Engineer: A helical tyrosine, with an arginine and glutamates nearby, marks this site on a Knr4/Smi1-like domain-containing protein from Janthinobacterium.

The target sequence, possibly a single domain, is: MGSAPQGRRVSVQDIDAVQRALGCALPAHYLHFLQGWQERLLGAQVLLYGADSLMERNATYETPLSCPGYIAIGDDSGGRAVMLALDGEDRAVYLVGHGSMQRDDFELAAADFAAWLAADCPVD

The starting minibinder, 86 residues long, is: MSQREKLEEVLSVIREAAENLEEELGNVSLEEARRRFFAKRESLNKFVEKRIKPNAEERLRILAAEHDFDRKYAPIVERLKEREAQ

Modelled complex:
Amino acid sequence: MGSAPQGRRVSVQDIDAVQRALGCALPAHYLHFLQGWQERLLGAQVLLYGADSLMERNATYETPLSCPGYIAIGDDSGGRAVMLALDGEDRAVYLVGHGSMQRDDFELAAADFAAWLAADCPVD
Amino acid sequence: MSQREKLEEVLSVIREAAENLEEELGNVSLEEARRRFFAKRESLNKFVEKRIKPNAEERLRILAAEHDFDRKYAPIVERLKEREAQ
Repeated sequence: MGSAPQGRRVSVQDIDAVQRALGCALPAHYLHFLQGWQERLLGAQVLLYGADSLMERNATYETPLSCPGYIAIGDDSGGRAVMLALDGEDRAVYLVGHGSMQRDDFELAAADFAAWLAADCPVD
Repeated sequence: MSQREKLEEVLSVIREAAENLEEELGNVSLEEARRRFFAKRESLNKFVEKRIKPNAEERLRILAAEHDFDRKYAPIVERLKEREAQ
């Protein structure tokens, strides 16, 4: 196939790089969202990362060490990370303070990621 | 204070905290460095929350400064891990 347009190289190559670094596939519900996504604010205050910054953000917070099996996908602008389980059977959205990053401190934001997005990313 | 002055204060506080991280974290144990970083991050979150109700552009600027602060942590931790492995 011929050369691809702009932006797509960042997004497509970055998703591949993330999954290689994790050693596993991202959950399908998150992959569906992440395709073509560029970092921007959603709802009142939630920033969801694009694929190009995911591994840098997770390395910064040492997510694989502090809460293995989870990935930080965003920032609620109130000092909390937005977390998803890497296990696709767990579809919930969690919040945890950047000053903790411990599974025991996770708060449930929504039972389902797609429903959370449709509800405009509430973090109350 | 005006909204612009509040934003400038918040950004200045975050940047100053980032400039001090190496001195505060770099010469203690790894466990203590993690504890100090997370405590400072929580304190910074509370300060920003109380100080400003930002619009979308202001929020992005604050987030960028907070991300820069967070980025200073990772290389310090890596260096401490290497030191403790010796």

How do they meet?

Analyst: All structures and outcomes here are computed, not measured, and may be mistaken. That tyrosine, target Tyr61, hydrogen-bonds to Asp70 on the binder's third helix, which supplies most of the interface. The binder's second helix reaches the target loops around Gly79 and Gly99.

Engineer: What happens with glutamate in place of Ala56, on the binder's third helix?

Analyst: The mutant ranks about level, so the starting design remains the incumbent, the best so far. Either side chain only grazes target Leu41. Polar contacts shift elsewhere, with no clear net effect.

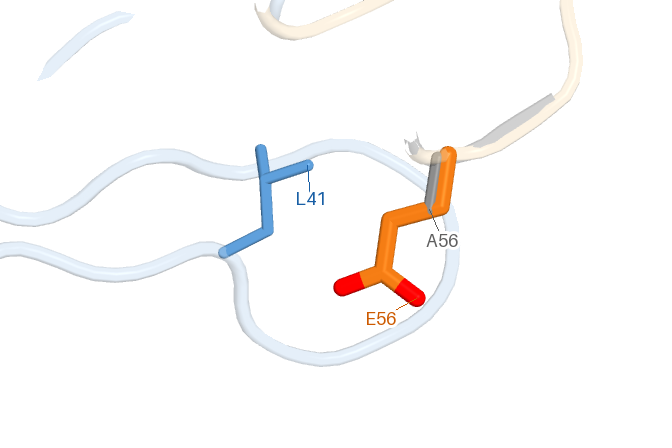
Glutamate in place of Ala56 near target Leu41, with the old side chain gray, the new one orange and the target blue. In every panel, a dashed line is a polar contact in that particular model; the text follows the consensus of the predictions, so the two can differ.

Engineer: And valine in place of His67, further along that helix?

Analyst: It ranks far worse. Histidine rests against target Arg57, and a short, branched valine may not fill that space. The mutant has no reliable pose, so that explanation is tentative.

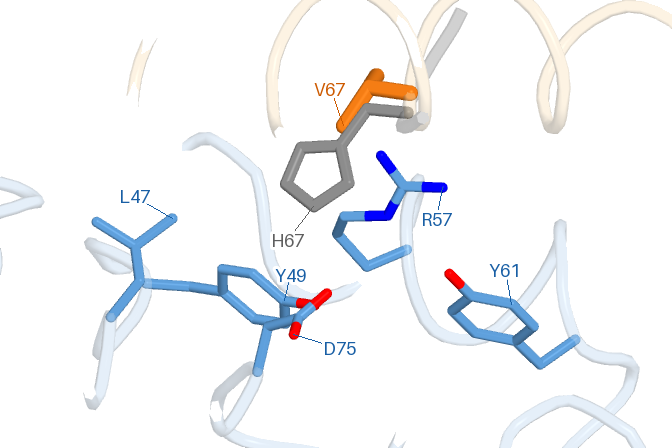
Valine in place of His67, overlaid on the earlier pose, with target Leu47, Tyr49, Arg57, Tyr61 and Asp75.

Engineer: What about histidine in place of Arg34, on the second helix?

Analyst: Computed binding goes down sharply. Arginine lies against target Glu62 and forms a salt bridge, which a shorter, mostly neutral histidine probably cannot keep. This mutant's placement is also too uncertain to show new contacts.

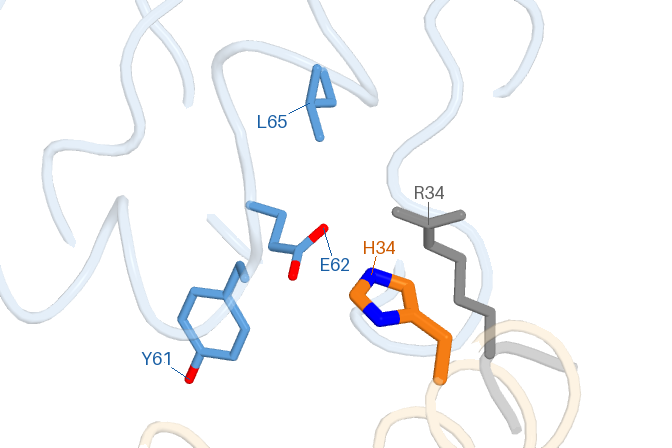
Histidine in place of Arg34, with target Tyr61, Glu62 and Leu65.

Engineer: On the same helix, histidine in place of Asn45?

Analyst: Predicted affinity is essentially unchanged, and the incumbent stays. Asparagine hydrogen-bonds to the backbone of target Gly79. Histidine bonds to the Gly78 backbone instead and touches both glycines, apparently an even trade.

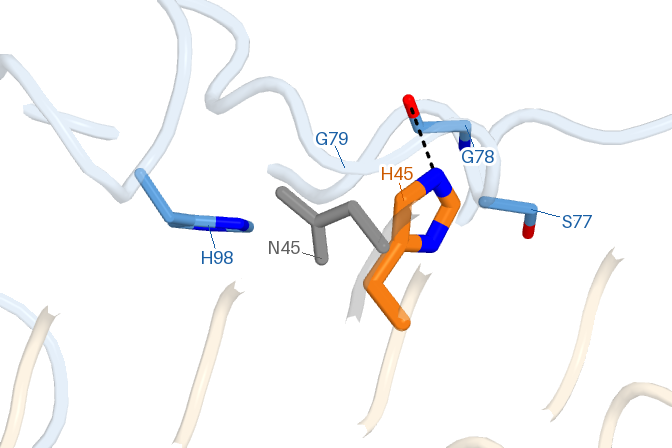
Histidine in place of Asn45, with target Ser77, Gly78, Gly79 and His98.

Engineer: How does asparagine in place of Asp70 fare?

Analyst: It scores below the incumbent. The amide keeps the hydrogen bond and packing with target Tyr61 but loses the salt bridge to Arg57. Charge may matter, though the position 56 mutant loses that bridge without penalty, so lost contacts with the target loops could contribute.

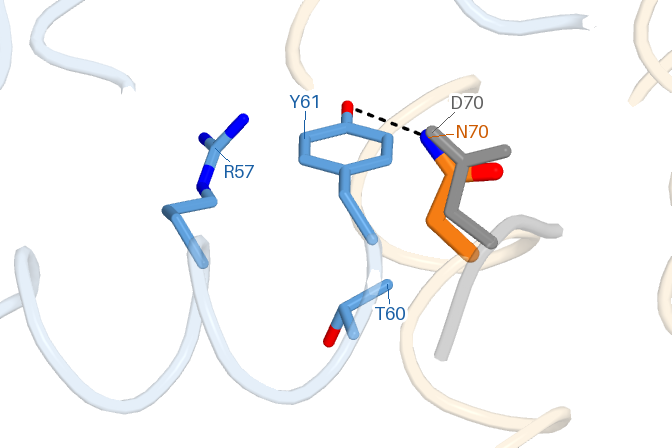
Asparagine in place of Asp70, with target Arg57, Thr60 and Tyr61.

Engineer: And isoleucine in place of Leu60, on the third helix?

Analyst: The calculation disfavors it. Leucine sits against target Leu41, whereas isoleucine hardly reaches it. The two are the same size, so branching nearer the backbone seems to spoil the fit.

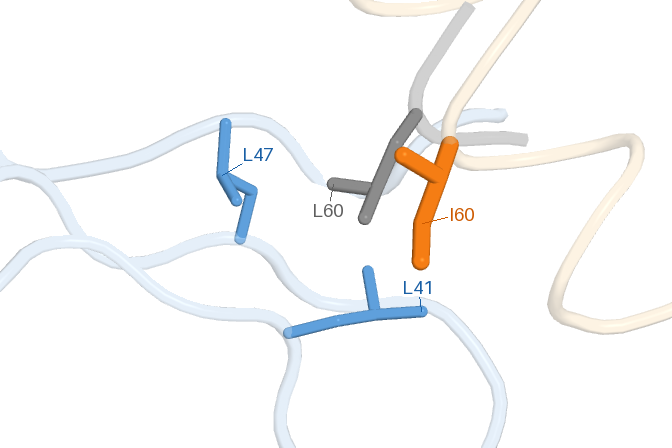
Isoleucine in place of Leu60, with target Leu41 and Leu47.

Engineer: What about leucine in place of Val77, late in that helix?

Analyst: It ranks better and becomes the incumbent. Valine only brushes target Glu62, while the longer leucine settles against it. Even glutamate offers nonpolar carbons, and covering them may outweigh the hydrogen bond that binder Tyr73 loses to the same residue.

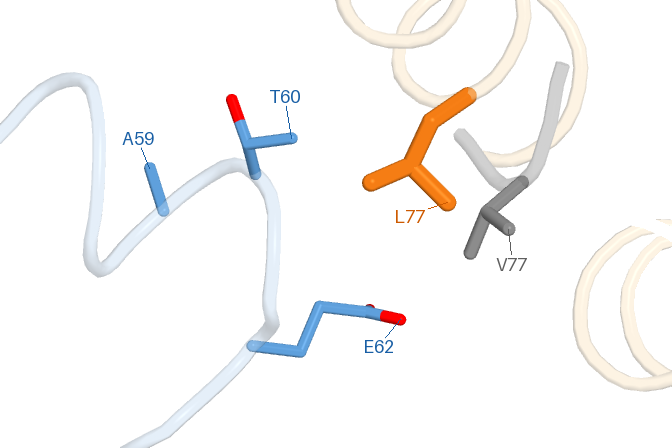
Leucine in place of Val77, with target Ala59, Thr60 and Glu62.

Engineer: One turn back, leucine in place of Ala74?

Analyst: Computed binding goes up, so the incumbent now carries both leucines. Alanine scarcely meets target Thr60, but leucine reaches Ala59, plausibly filling spare room. Binder Phe37 and Asp70 also gain contact with target Thr60, and binder His67 hydrogen-bonds to target Glu56, although some loop contacts disappear.

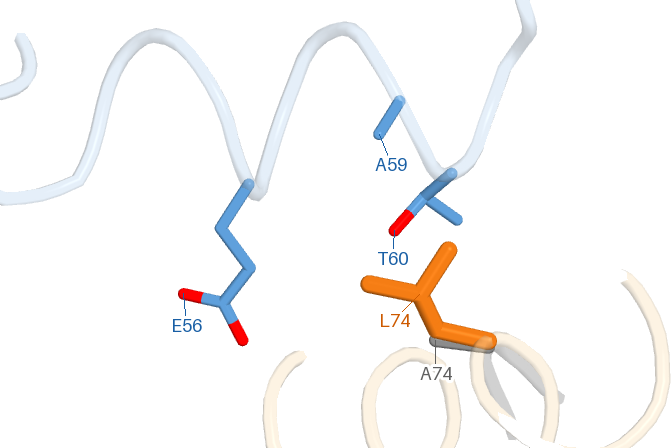
Leucine in place of Ala74, with target Glu56, Ala59 and Thr60.

Engineer: And arginine in place of Phe38, on the second helix?

Analyst: Predicted affinity is higher, and this edit joins the incumbent. Phenylalanine lies against target Tyr61, His98 and Gly99. Arginine touches Gly99 and Met101 and hydrogen-bonds to the backbones of Tyr61 and Ser100. That suggests this patch suits a long hydrogen-bond donor, which can satisfy backbone carbonyls. Binder Arg41 and Asn45 also recover loop contacts.

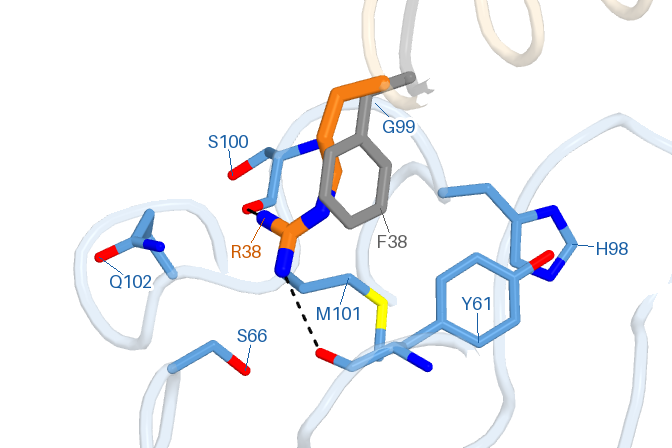
Arginine in place of Phe38, with target Tyr61, His98, Gly99, Ser100 and Met101.

Engineer: What does isoleucine in place of Leu77 do?

Analyst: It scores far below the incumbent. Like the original valine, it branches early and only skims target Glu62. Binder Phe37 also loses its hold on target Thr60 and Tyr61, and binder Arg41 its hydrogen bond to that tyrosine, which may explain the size of the drop.

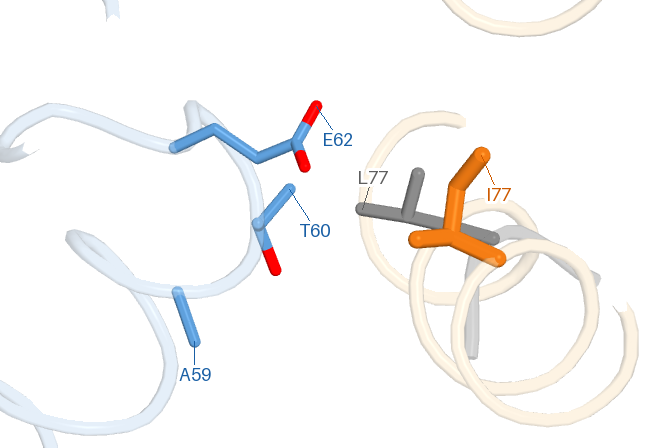
Isoleucine in place of Leu77, with target Ala59, Thr60 and Glu62.

Engineer: How about aspartate in place of His67?

Analyst: The calculation strongly disfavors it. Aspartate gains a salt bridge to target Arg57 but gives up histidine's packing there and its hydrogen bond to Glu56. Taken with the valine mutant, this suggests the polar ring offers more than a complementary charge does.

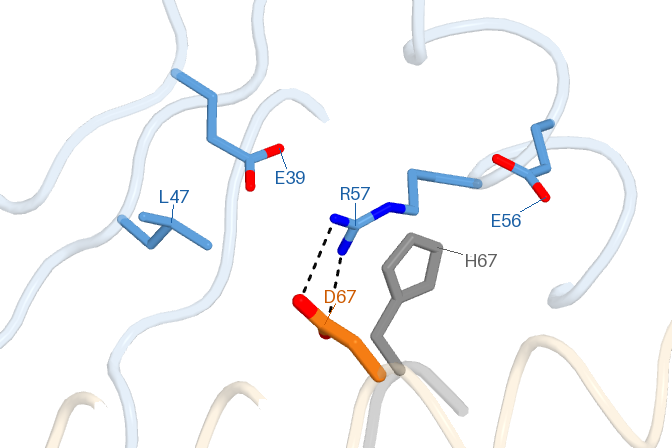
Aspartate in place of His67, with target Glu39, Leu47, Glu56 and Arg57.

Engineer: And valine in place of Asn45?

Analyst: This mutant ranks worse. Valine still touches target Gly79, but its side chain cannot hydrogen-bond to the backbone. Since histidine keeps such a bond and holds level, the loop appears to want a polar partner.

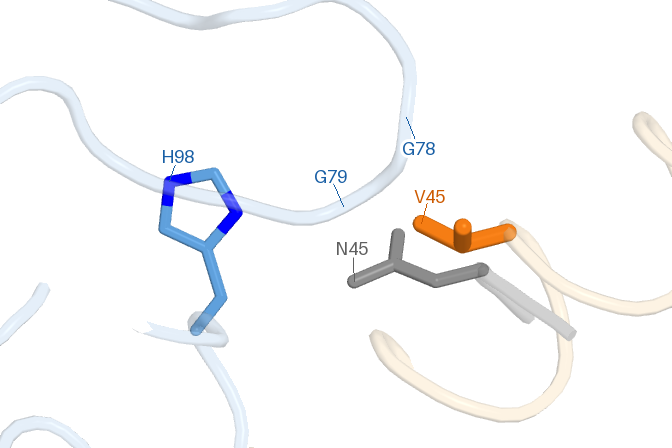
Valine in place of Asn45, with target Gly78, Gly79 and His98.

Engineer: On the third helix, asparagine in place of Arg59?

Analyst: Predicted affinity is lower. Arginine stretches across target Leu41, Gln45 and Ser77. Asparagine keeps only Ser77 of these, hydrogen-bonding to it and to the Ala44 backbone. The cost may lie elsewhere, as binder Leu63 leaves target Leu47 and binder His67 loses its bond to target Glu56.

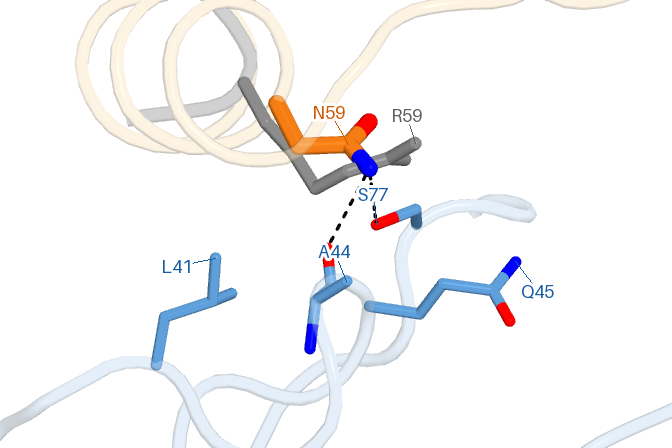
Asparagine in place of Arg59, with target Leu41, Ala44, Gln45 and Ser77.

Engineer: What about valine in place of Leu74?

Analyst: Computed binding goes down. Valine meets target Thr60 instead of Ala59, and binder Phe37 and Arg71 lose some packing. Like alanine, it is probably too short to reach where leucine does.

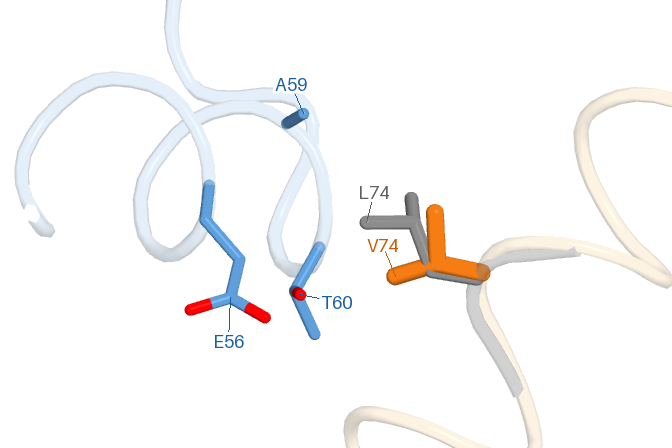
Valine in place of Leu74, with target Glu56, Ala59 and Thr60.

Engineer: And methionine in place of Leu63, also on the third helix?

Analyst: It ranks much worse. Both side chains contact target Leu47, Asp75 and Ser77, so the local contacts do not explain it. Binder Phe37 and Arg41 lose interactions with target Tyr61, which might contribute.

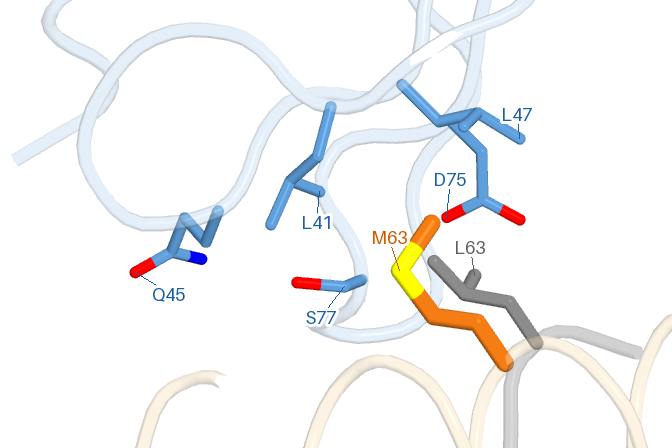
Methionine in place of Leu63, with target Leu41, Gln45, Leu47, Asp75 and Ser77.

Engineer: How does alanine in place of Arg59 compare?

Analyst: It scores about the same, and the incumbent is kept. Alanine nearly loses touch with target Leu41, Gln45 and Ser77, while the backbone of binder Pro54 gains a hydrogen bond to that glutamine. Arginine's packing thus looks dispensable, and its loss alone is unlikely to explain the asparagine result.

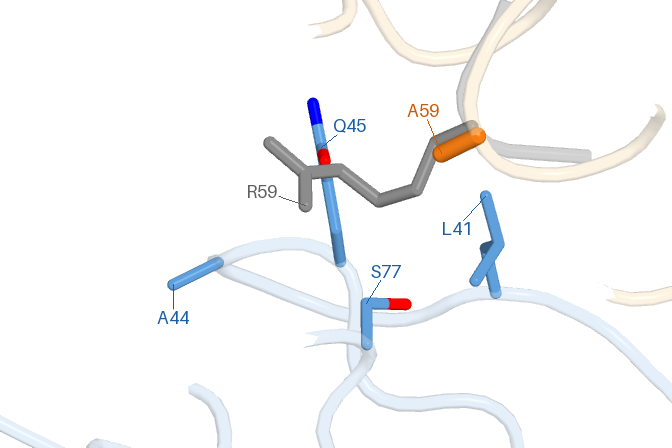
Alanine in place of Arg59, with target Leu41, Ala44, Gln45 and Ser77.

Engineer: Which design comes out best overall?

Analyst: The one with arginine in place of Phe38, leucine in place of Ala74 and leucine in place of Val77. It ranks far better than the start, and its interface is predicted with confidence.

Its sequence is: MSQREKLEEVLSVIREAAENLEEELGNVSLEEARRRFRAKRESLNKFVEKRIKPNAEERLRILAAEHDFDRKYLPILERLKEREAQ

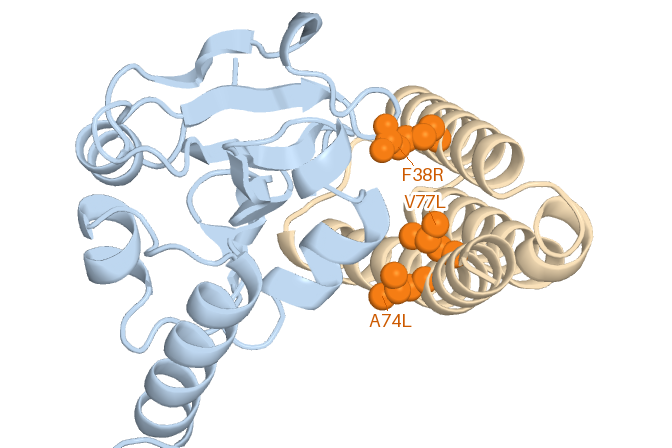
The final complex, with the target pale blue, the binder pale orange and binder Arg38, Leu74 and Leu77 as orange spheres.

Engineer: So what does this target want from a binder?

Analyst: On the binder's third helix, the predictions favor leucines at 60, 63, 74 and 77, against target Leu41, Leu47, Ala59 and Glu62 respectively. They also favor histidine at 67, beside target Glu56 and Arg57, and aspartate at 70, on target Tyr61. On the second helix, they favor arginine at 34 to pair with target Glu62, and donors for the target backbone: arginine at 38, and asparagine or histidine at 45.

Binder position 56 tolerates glutamate, and 59 tolerates alanine but not asparagine. The calculation disfavors valine or isoleucine where they sacrifice reach or hydrogen bonds, methionine at 63, and new polar contacts that come at the expense of the fit around them.